# Exploring substitutions in a minibinder against a Hoyosella cupin

The target is the Cupin 2 conserved barrel domain-containing protein from Hoyosella.

Target sequence: MKLVRAWQATVTAAVGVVLMPAIASATPSSGVQSELLGTIDVPVSLPSAPAGGTDVTFRRIEIAPGGYTGWHWHEGPVYALVAGGTLTRVLADCTEVVSPTGAVVEEVVGRSQRHNGVNQGDVPTVLFVAYLMPSGQPLSVDAEASDCT

Starting binder: QKYKFSEEELAKIESMSFDEILEAFEDAFKEGNKYPLPEKFLYLLIKNSEDEYEIKLLEAAMRKLREEREEQ

A model of the two together, with the target as the first chain:
Amino acid sequence: MKLVRAWQATVTAAVGVVLMPAIASATPSSGVQSELLGTIDVPVSLPSAPAGGTDVTFRRIEIAPGGYTGWHWHEGPVYALVAGGTLTRVLADCTEVVSPTGAVVEEVVGRSQRHNGVNQGDVPTVLFVAYLMPSGQPLSVDAEASDCT
Amino acid sequence: QKYKFSEEELAKIESMSFDEILEAFEDAFKEGNKYPLPEKFLYLLIKNSEDEYEIKLLEAAMRKLREEREEQ
């Protein structure tokens, strides 16, 4: 005795990477391109996370004129070498720190040290960045803007 | 195992312009981490750091970078 089932209505699931949880509380970025250059895992701890190792991650970041990173902070120290243009950082207390080509910028850990990287110039800002993060932590954490008026 | 910087390596970094370091770093990463260009960036960062733990981390990263190249 043969039973033949002829048809199954296929719900065509849209082939989709769901790219959309927009978090309304994060500040946007604009005109930023980045390129991961590499990551090195080292078995040395940061004082802020003494139980684990550290990832040292390198990125190239380019900020177009008038562009900005959005407000964010880091779970570990960050070093940026300004390779081109000028980087303006708006700090949590709304002061502005201007770093020209050739400067090494050191960013301090923690949410209270949130900042926004801005290109106020008319040429691209180019950065080489080293992130010293506790293993498994993100390179940056989005934050709300300070009220700078 | 402690990593030890030669006096010649440190002096060479001090003599390079930032433009020279940046171009070399960009080229090395595009071409797969050729000796010694990521090391020169790490030297620059170590020179600018005043934090003993961060210096140790940067030195450990440099040692691991050299080890990975030797395994090729």

Every structure here is predicted, and every outcome is computed from those models rather than measured.

## L57N

Problem: What happens when L57N puts a polar amide in the binder's helix 4?

Solution: The candidate badly underperforms the starting design in silico. Binder Leu57 nestles among target Val44, Leu46, Thr54 and Leu132, whereas the asparagine variant cannot be placed reliably. Burying an amide in this greasy patch is probably costly. The start remains the incumbent, the best design so far.

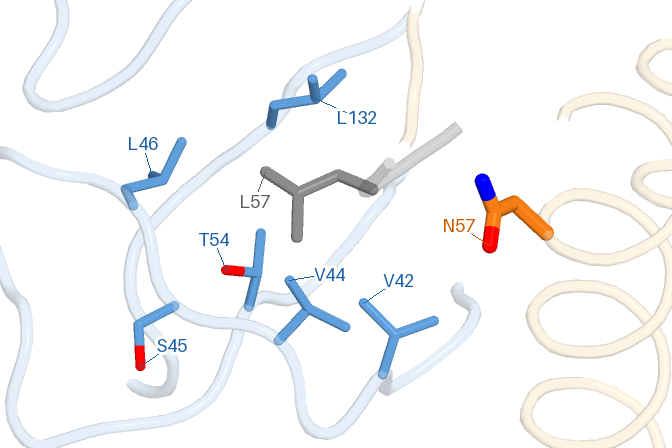
L57N laid onto the earlier pose, with the old side chain gray, the new one orange, and target residues including Val44, Leu46 and Leu132 blue. The close-ups each come from a single predicted structure, whose polar contacts are dashed; the description keeps to bonds found in a majority of the models.

## L22R/E54A

Problem: How does L22R/E54A, spanning helices 2 and 4, compare?

Solution: It underperforms in silico. Binder Leu22 rests against target Leu81 and Ala83, but arginine finds no lasting partner. Binder Ala54 touches target Tyr79 without glutamate's hydrogen bond to it, and no longer reaches target Pro77 or Leu132. The binder also shifts, and either substitution could be responsible.

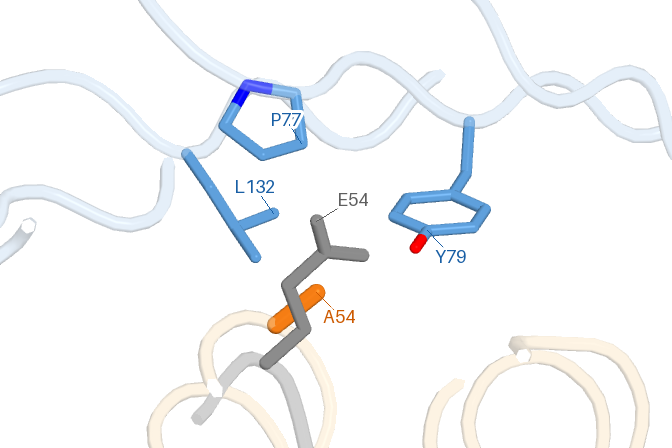
E54A beside target Pro77, Tyr79 and Leu132.

## L44T/L45V/N48I

Problem: What does L44T/L45V/N48I do in helix 3?

Solution: The result is severe underperformance in silico, with no dependable binding arrangement. In the incumbent, these binder positions cover target Tyr79, Leu81 and Val104. All three replacements branch close to the backbone, which may strain the helix, although their effects cannot be separated.

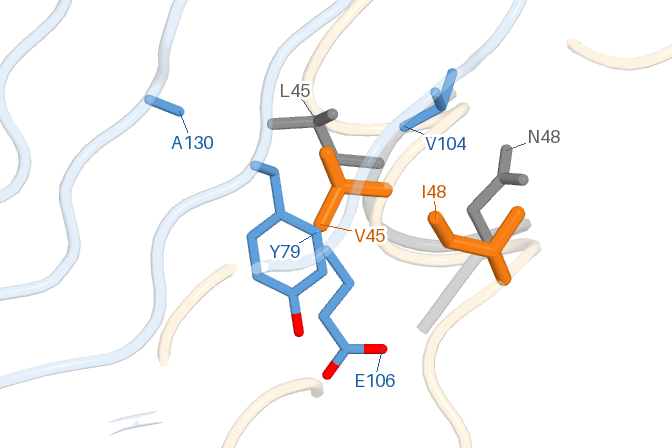
L45V/N48I with target Tyr79, Val104, Glu106 and Ala130.

## L22F/A60I/L65F

Problem: How do the larger hydrophobic residues of L22F/A60I/L65F fare in helices 2 and 4?

Solution: They underperform by a wide margin in silico. Binder Leu22 originally meets target Leu81 and Ala83, while binder Ala60 and Leu65 meet target Val42 and Ile40, respectively. With the added bulk, the binder's placement becomes uncertain, perhaps through crowding.

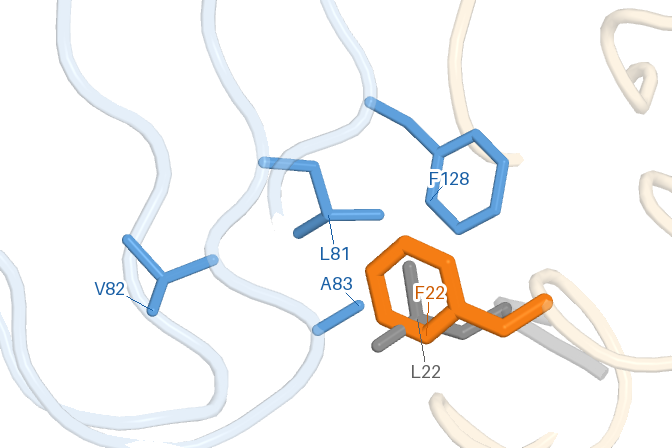
L22F overlaid on the earlier pose near target Leu81, Ala83 and Phe128.

## P38M

Problem: What follows when P38M replaces a proline in helix 3?

Solution: This candidate greatly outperforms the start in silico and becomes the incumbent. Binder Pro38 has no consistent target contact, but Met38 reaches target Leu37, Gly38 and Phe58. Its flexible, nonpolar chain plausibly fills the space beside the glycine. Elsewhere, binder Phe25 gains target Leu81, and binder Phe29 gains target Glu35 and Arg60. The improvement comes despite binder Ser49 losing its hydrogen bond to target Tyr79.

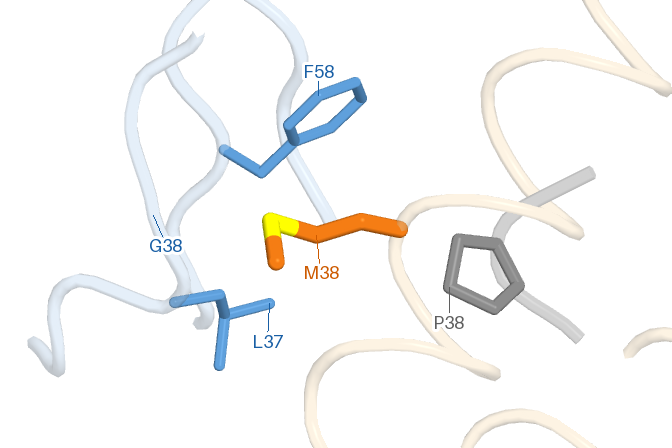
P38M alongside target Leu37, Gly38 and Phe58.

## E26Y/F29Y/L42I

Problem: Where does E26Y/F29Y/L42I, in helices 2 and 3, leave the design?

Solution: It outperforms the incumbent in silico, and all three substitutions carry forward. Binder Tyr26 gives up glutamate's salt bridge to target Arg60 and lies against target Ala83 and Phe128. Binder Tyr29 retains ring contacts with target Leu37 and Phe128 while adding hydrogen bonds to target Glu35 and Arg60, so tyrosine seems suited to this boundary between oily and charged surfaces. Binder Ile42 still meets target Phe58. No substitution earns the credit alone.

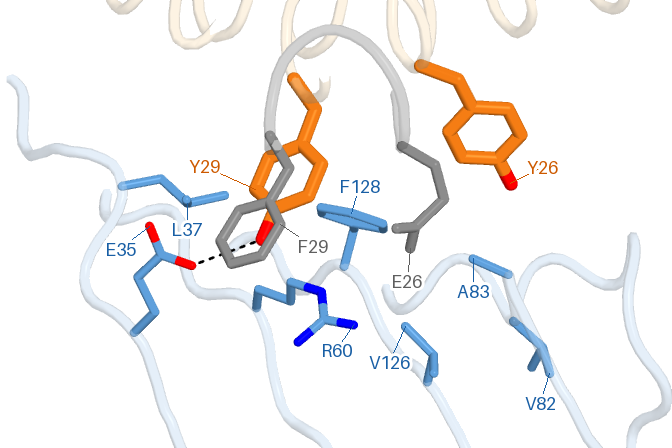
E26Y/F29Y with target Glu35, Leu37, Arg60, Ala83 and Phe128.

## Y26I/K56Q

Problem: What is the effect of Y26I/K56Q in helices 2 and 4?

Solution: The pair underperforms in silico. Binder Ile26 only grazes target Ala83 and loses tyrosine's contact with target Phe128. Neither residue at binder position 56 engages the target consistently, making the missing ring the likelier cause.

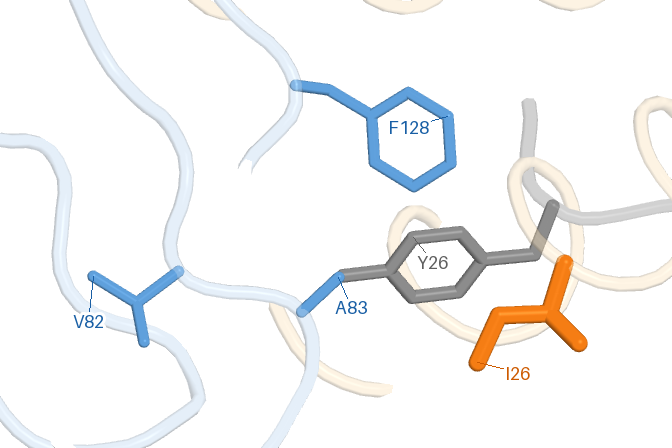
Y26I near target Val82, Ala83 and Phe128.

## L58M/K64Y

Problem: How does helix 4 respond to L58M/K64Y?

Solution: The candidate outperforms in silico and takes over as incumbent. Where binder Leu58 only brushes target Leu132, Met58 settles against both Val56 and Leu132. Binder Tyr64 trades lysine's contact with target Ile40 for Val42, keeping Pro43. Methionine's reach and tyrosine's flat ring may both cover these nonpolar surfaces better. Binder Tyr3 also picks up target Val44.

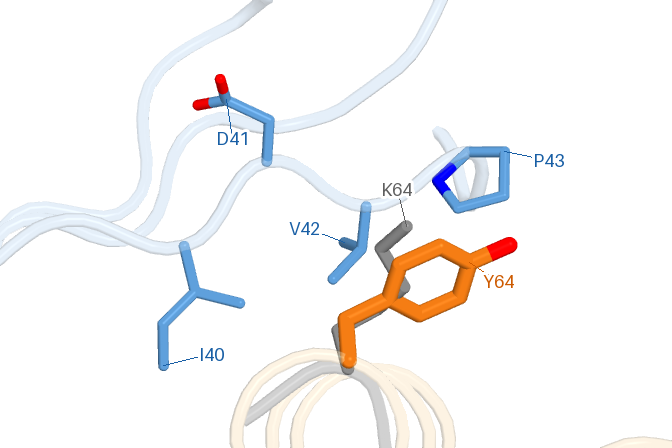
K64Y beside target Ile40, Asp41, Val42 and Pro43.

## Y26I/L57I/Y64K

Problem: What comes of Y26I/L57I/Y64K, which replaces two rings and reshapes a leucine?

Solution: It underperforms heavily in silico. Binder Ile26 loses tyrosine's contacts with target Leu81, Ala83 and Phe128. Binder Lys64 leaves target Val42 and Pro43 for Ile40 and a hydrogen bond to the Asp41 backbone. Binder Ile57 keeps leucine's partners and adds target Leu46, so the contacts point tentatively to the lost rings.

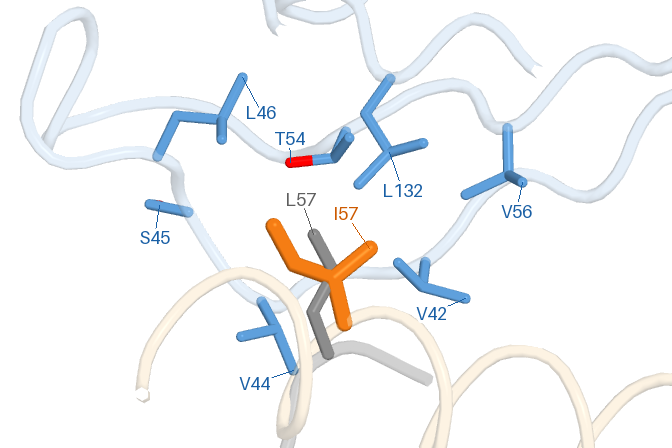
L57I among target Val44, Leu46, Thr54 and Leu132.

## S49T

Problem: How does S49T fare in the loop between helices 3 and 4?

Solution: It roughly ties in silico, and the incumbent stays. Neither serine nor threonine holds a target contact here, so the extra methyl group probably has little to act on.

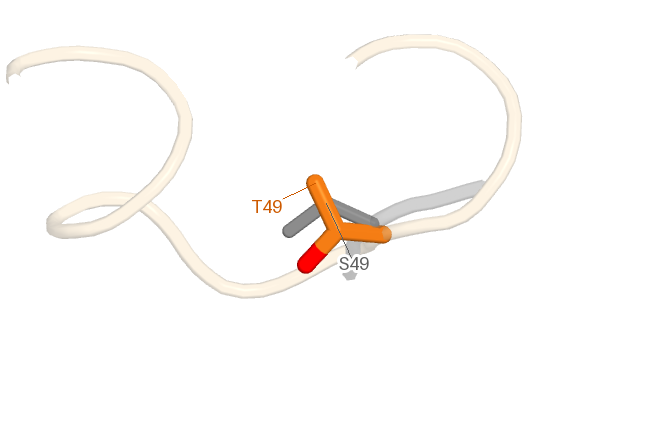
S49T, with no target residue near enough to draw.

## I42L

Problem: What happens when I42L restores the original residue in helix 3?

Solution: The reversion underperforms sharply in silico. Binder Ile42 only skims target Ile40 and Phe58, while leucine sits against Phe58, so local contacts do not explain the drop. The effect may be indirect: binder Tyr26, Leu45 and Met58 lose target Leu81, Ala130 and Val56, respectively.

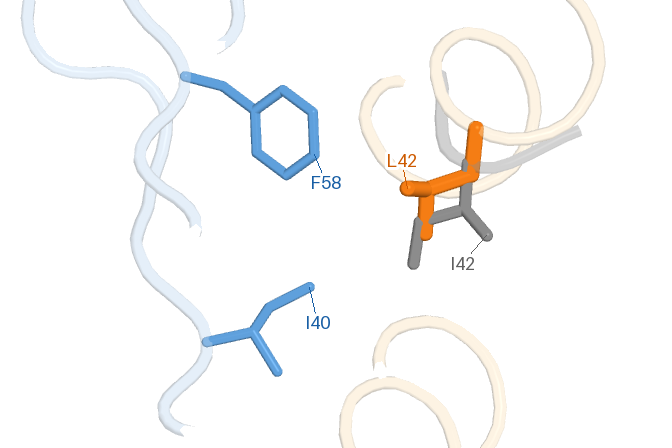
I42L next to target Ile40 and Phe58.

## L22A/L57I/Y64K

Problem: How does L22A/L57I/Y64K, across helices 2 and 4, measure up?

Solution: In silico, it underperforms by a large margin. Binder Ala22 appears too short to reach target Leu81. Binder Ile57 again adds target Leu46, and binder Lys64 again leaves target Val42 and Pro43. The binder moves, and its Tyr53 loses hydrogen bonds to target Ser45, leaving several possible causes.

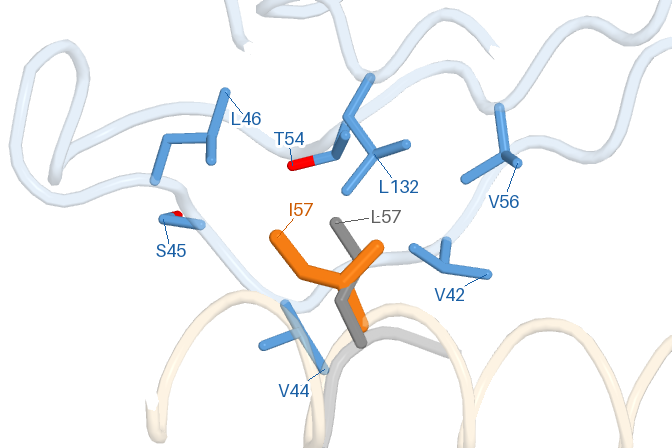
L57I near target Val44, Leu46, Thr54 and Leu132, with the old binder laid onto the new pose.

## E54H/L57I/Y64K

Problem: What does E54H/L57I/Y64K, entirely within helix 4, produce?

Solution: This combination underperforms in silico. Binder His54 preserves the hydrogen bond to target Tyr79 and adds target Pro77 and Leu132. Binder Ile57 gains target Leu46, while binder Lys64 returns to target Ile40 and Asp41. These gains may fail to offset the lost ring, though no substitution is isolated.

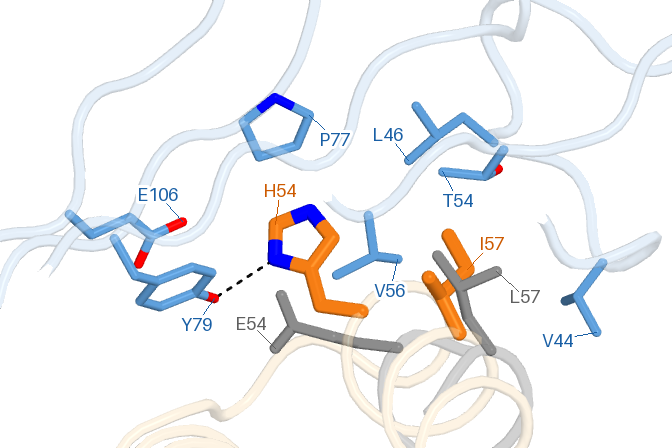
E54H/L57I with target Val44, Leu46, Pro77 and Tyr79.

## E54H

Problem: What does E54H do by itself?

Solution: Alone, it underperforms the incumbent in silico. Like glutamate, binder His54 touches and hydrogen-bonds to target Tyr79, and it also reaches target Pro77. The contacts offer no explanation for the decline.

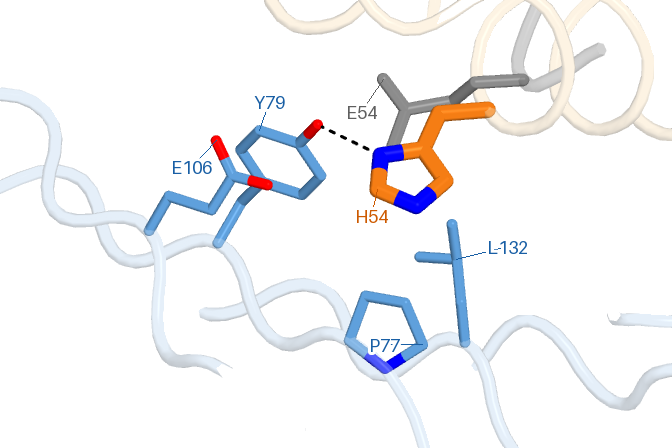
E54H beside target Pro77, Tyr79, Glu106 and Leu132.

## Y29W/F41Y/E54W

Problem: How do the aromatic substitutions Y29W/F41Y/E54W fare across helices 2, 3 and 4?

Solution: Together they underperform in silico. Binder Trp29 meets target Ala83, Val126 and Phe128 but forfeits the hydrogen bonds to target Glu35 and Arg60. Binder Trp54 touches target Tyr79 and Leu132 without bonding to Tyr79. Binder Tyr41 adds hydrogen bonds to the target backbone at Tyr79, Leu81 and Phe128, though whether that repays burying a hydroxyl is unclear.

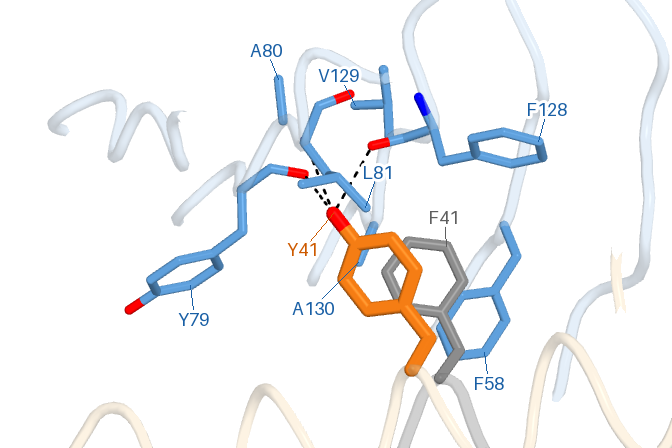
F41Y among target Phe58, Tyr79, Leu81 and Phe128.

## F25I/Y29N/M38W

Problem: What results when F25I/Y29N/M38W moves aromatic bulk from helix 2 to helix 3?

Solution: The candidate greatly underperforms in silico. Binder Ile25 and Asn29 still touch target Phe128, but the short asparagine loses target Glu35, Leu37 and Arg60. Binder Trp38 adds target Leu37 and Ile40 to methionine's partners. Binder Glu54 also ends up near target Glu106, so charge repulsion may compound the lost hydrogen bonds.

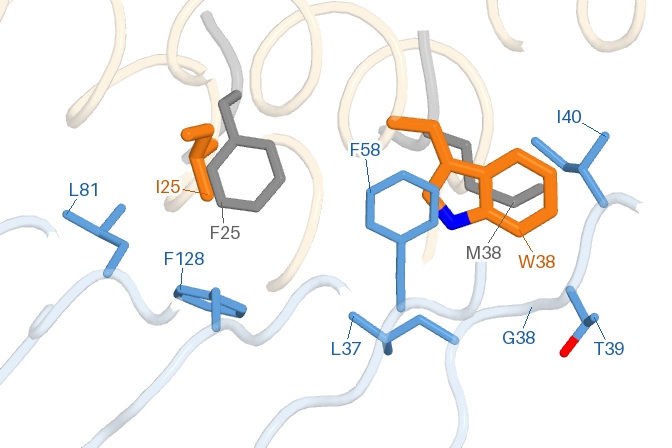
F25I/M38W with target Leu37, Ile40, Phe58 and Phe128.

## K34L/Y64H

Problem: How does K34L/Y64H, in helices 3 and 4, compare?

Solution: It underperforms severely in silico. Binder position 34 makes only glancing contact with target Leu37 either way. Binder His64 meets target Ile40 instead of Val42 and Pro43, much as lysine does, suggesting that tyrosine's coverage of that patch matters.

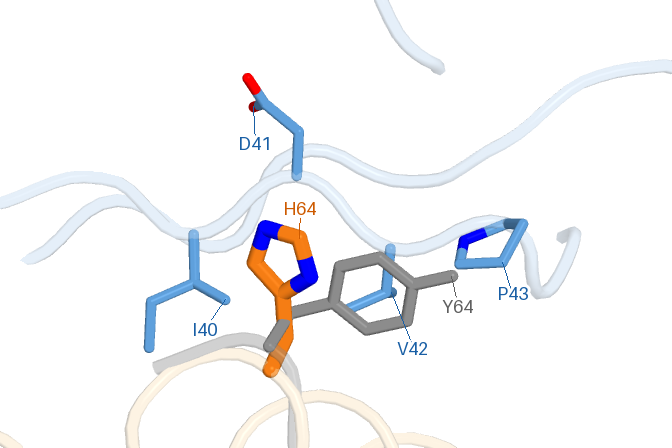
Y64H near target Ile40, Asp41, Val42 and Pro43.

## L37W/N48K/M58E

Problem: What follows when L37W/N48K/M58E brings bulk and charge to helices 3 and 4?

Solution: The candidate underperforms drastically in silico and has no trustworthy placement. In the incumbent, binder Leu37 touches the target's own Leu37, binder Asn48 hydrogen-bonds to target Glu106, and binder Met58 covers target Val56 and Leu132. A carboxylate facing that nonpolar pair is a plausible culprit, but the other substitutions may contribute.

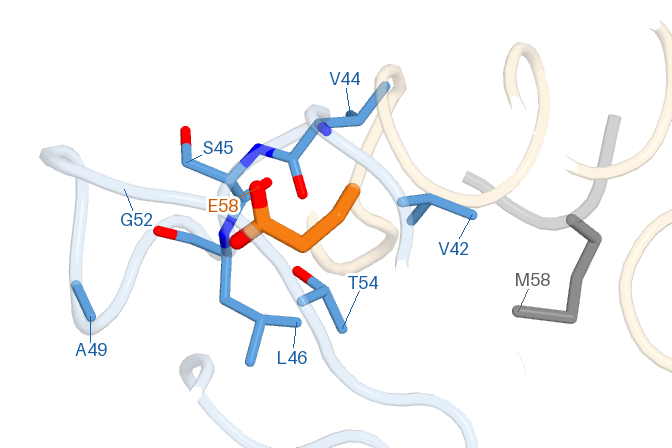
M58E overlaid on the earlier pose, with target Val42, Val44, Leu46 and Thr54.

## The final design: E26Y/F29Y/P38M/L42I/L58M/K64Y

The best design overall is the incumbent established by L58M/K64Y. It far outperforms the start in silico, and its interface is predicted with confidence.

Final binder: QKYKFSEEELAKIESMSFDEILEAFYDAYKEGNKYPLMEKFIYLLIKNSEDEYEIKLMEAAMRYLREEREEQ

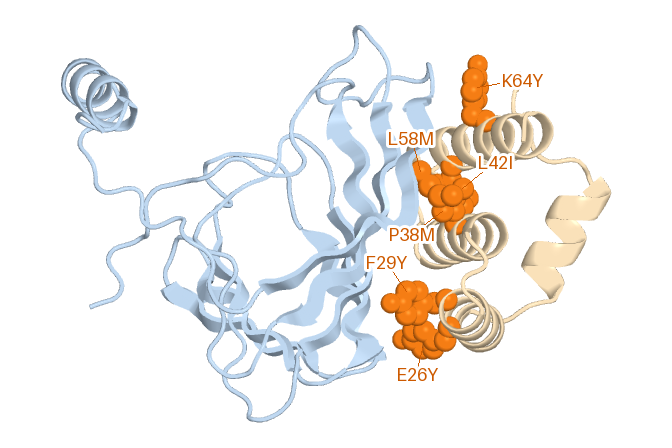
The final complex, with the target pale blue, the binder pale orange and side chains that differ from the start as orange spheres.

## What this target wants from a binder

The predictions favor broad nonpolar coverage of the target's strands. Binder Phe25, Tyr26, Met38, Phe41 and Leu45 cover the surface around target Phe58, Tyr79, Leu81 and Phe128, with methionine at 38 the clearest individual gain. In the final design, isoleucine is strongly preferred to leucine at binder position 42, despite little direct contact.

In helix 4, the models favor binder Leu57 and Met58 near target Leu132, and binder Tyr64 over target Val42 and Pro43. Polar groups belong where they have partners: binder Tyr29 with target Glu35 and Arg60, binder Asn48 with target Glu106, binder Tyr53 with target Ser45, and binder Glu54 with target Tyr79.

The predictions disfavor asparagine at binder position 57 and histidine at 54. Less directly, because the evidence comes from combined substitutions, they argue against replacing the binder's tyrosines at 26, 29 and 64, putting charges at 22 or 58, or enlarging several already packed side chains at once.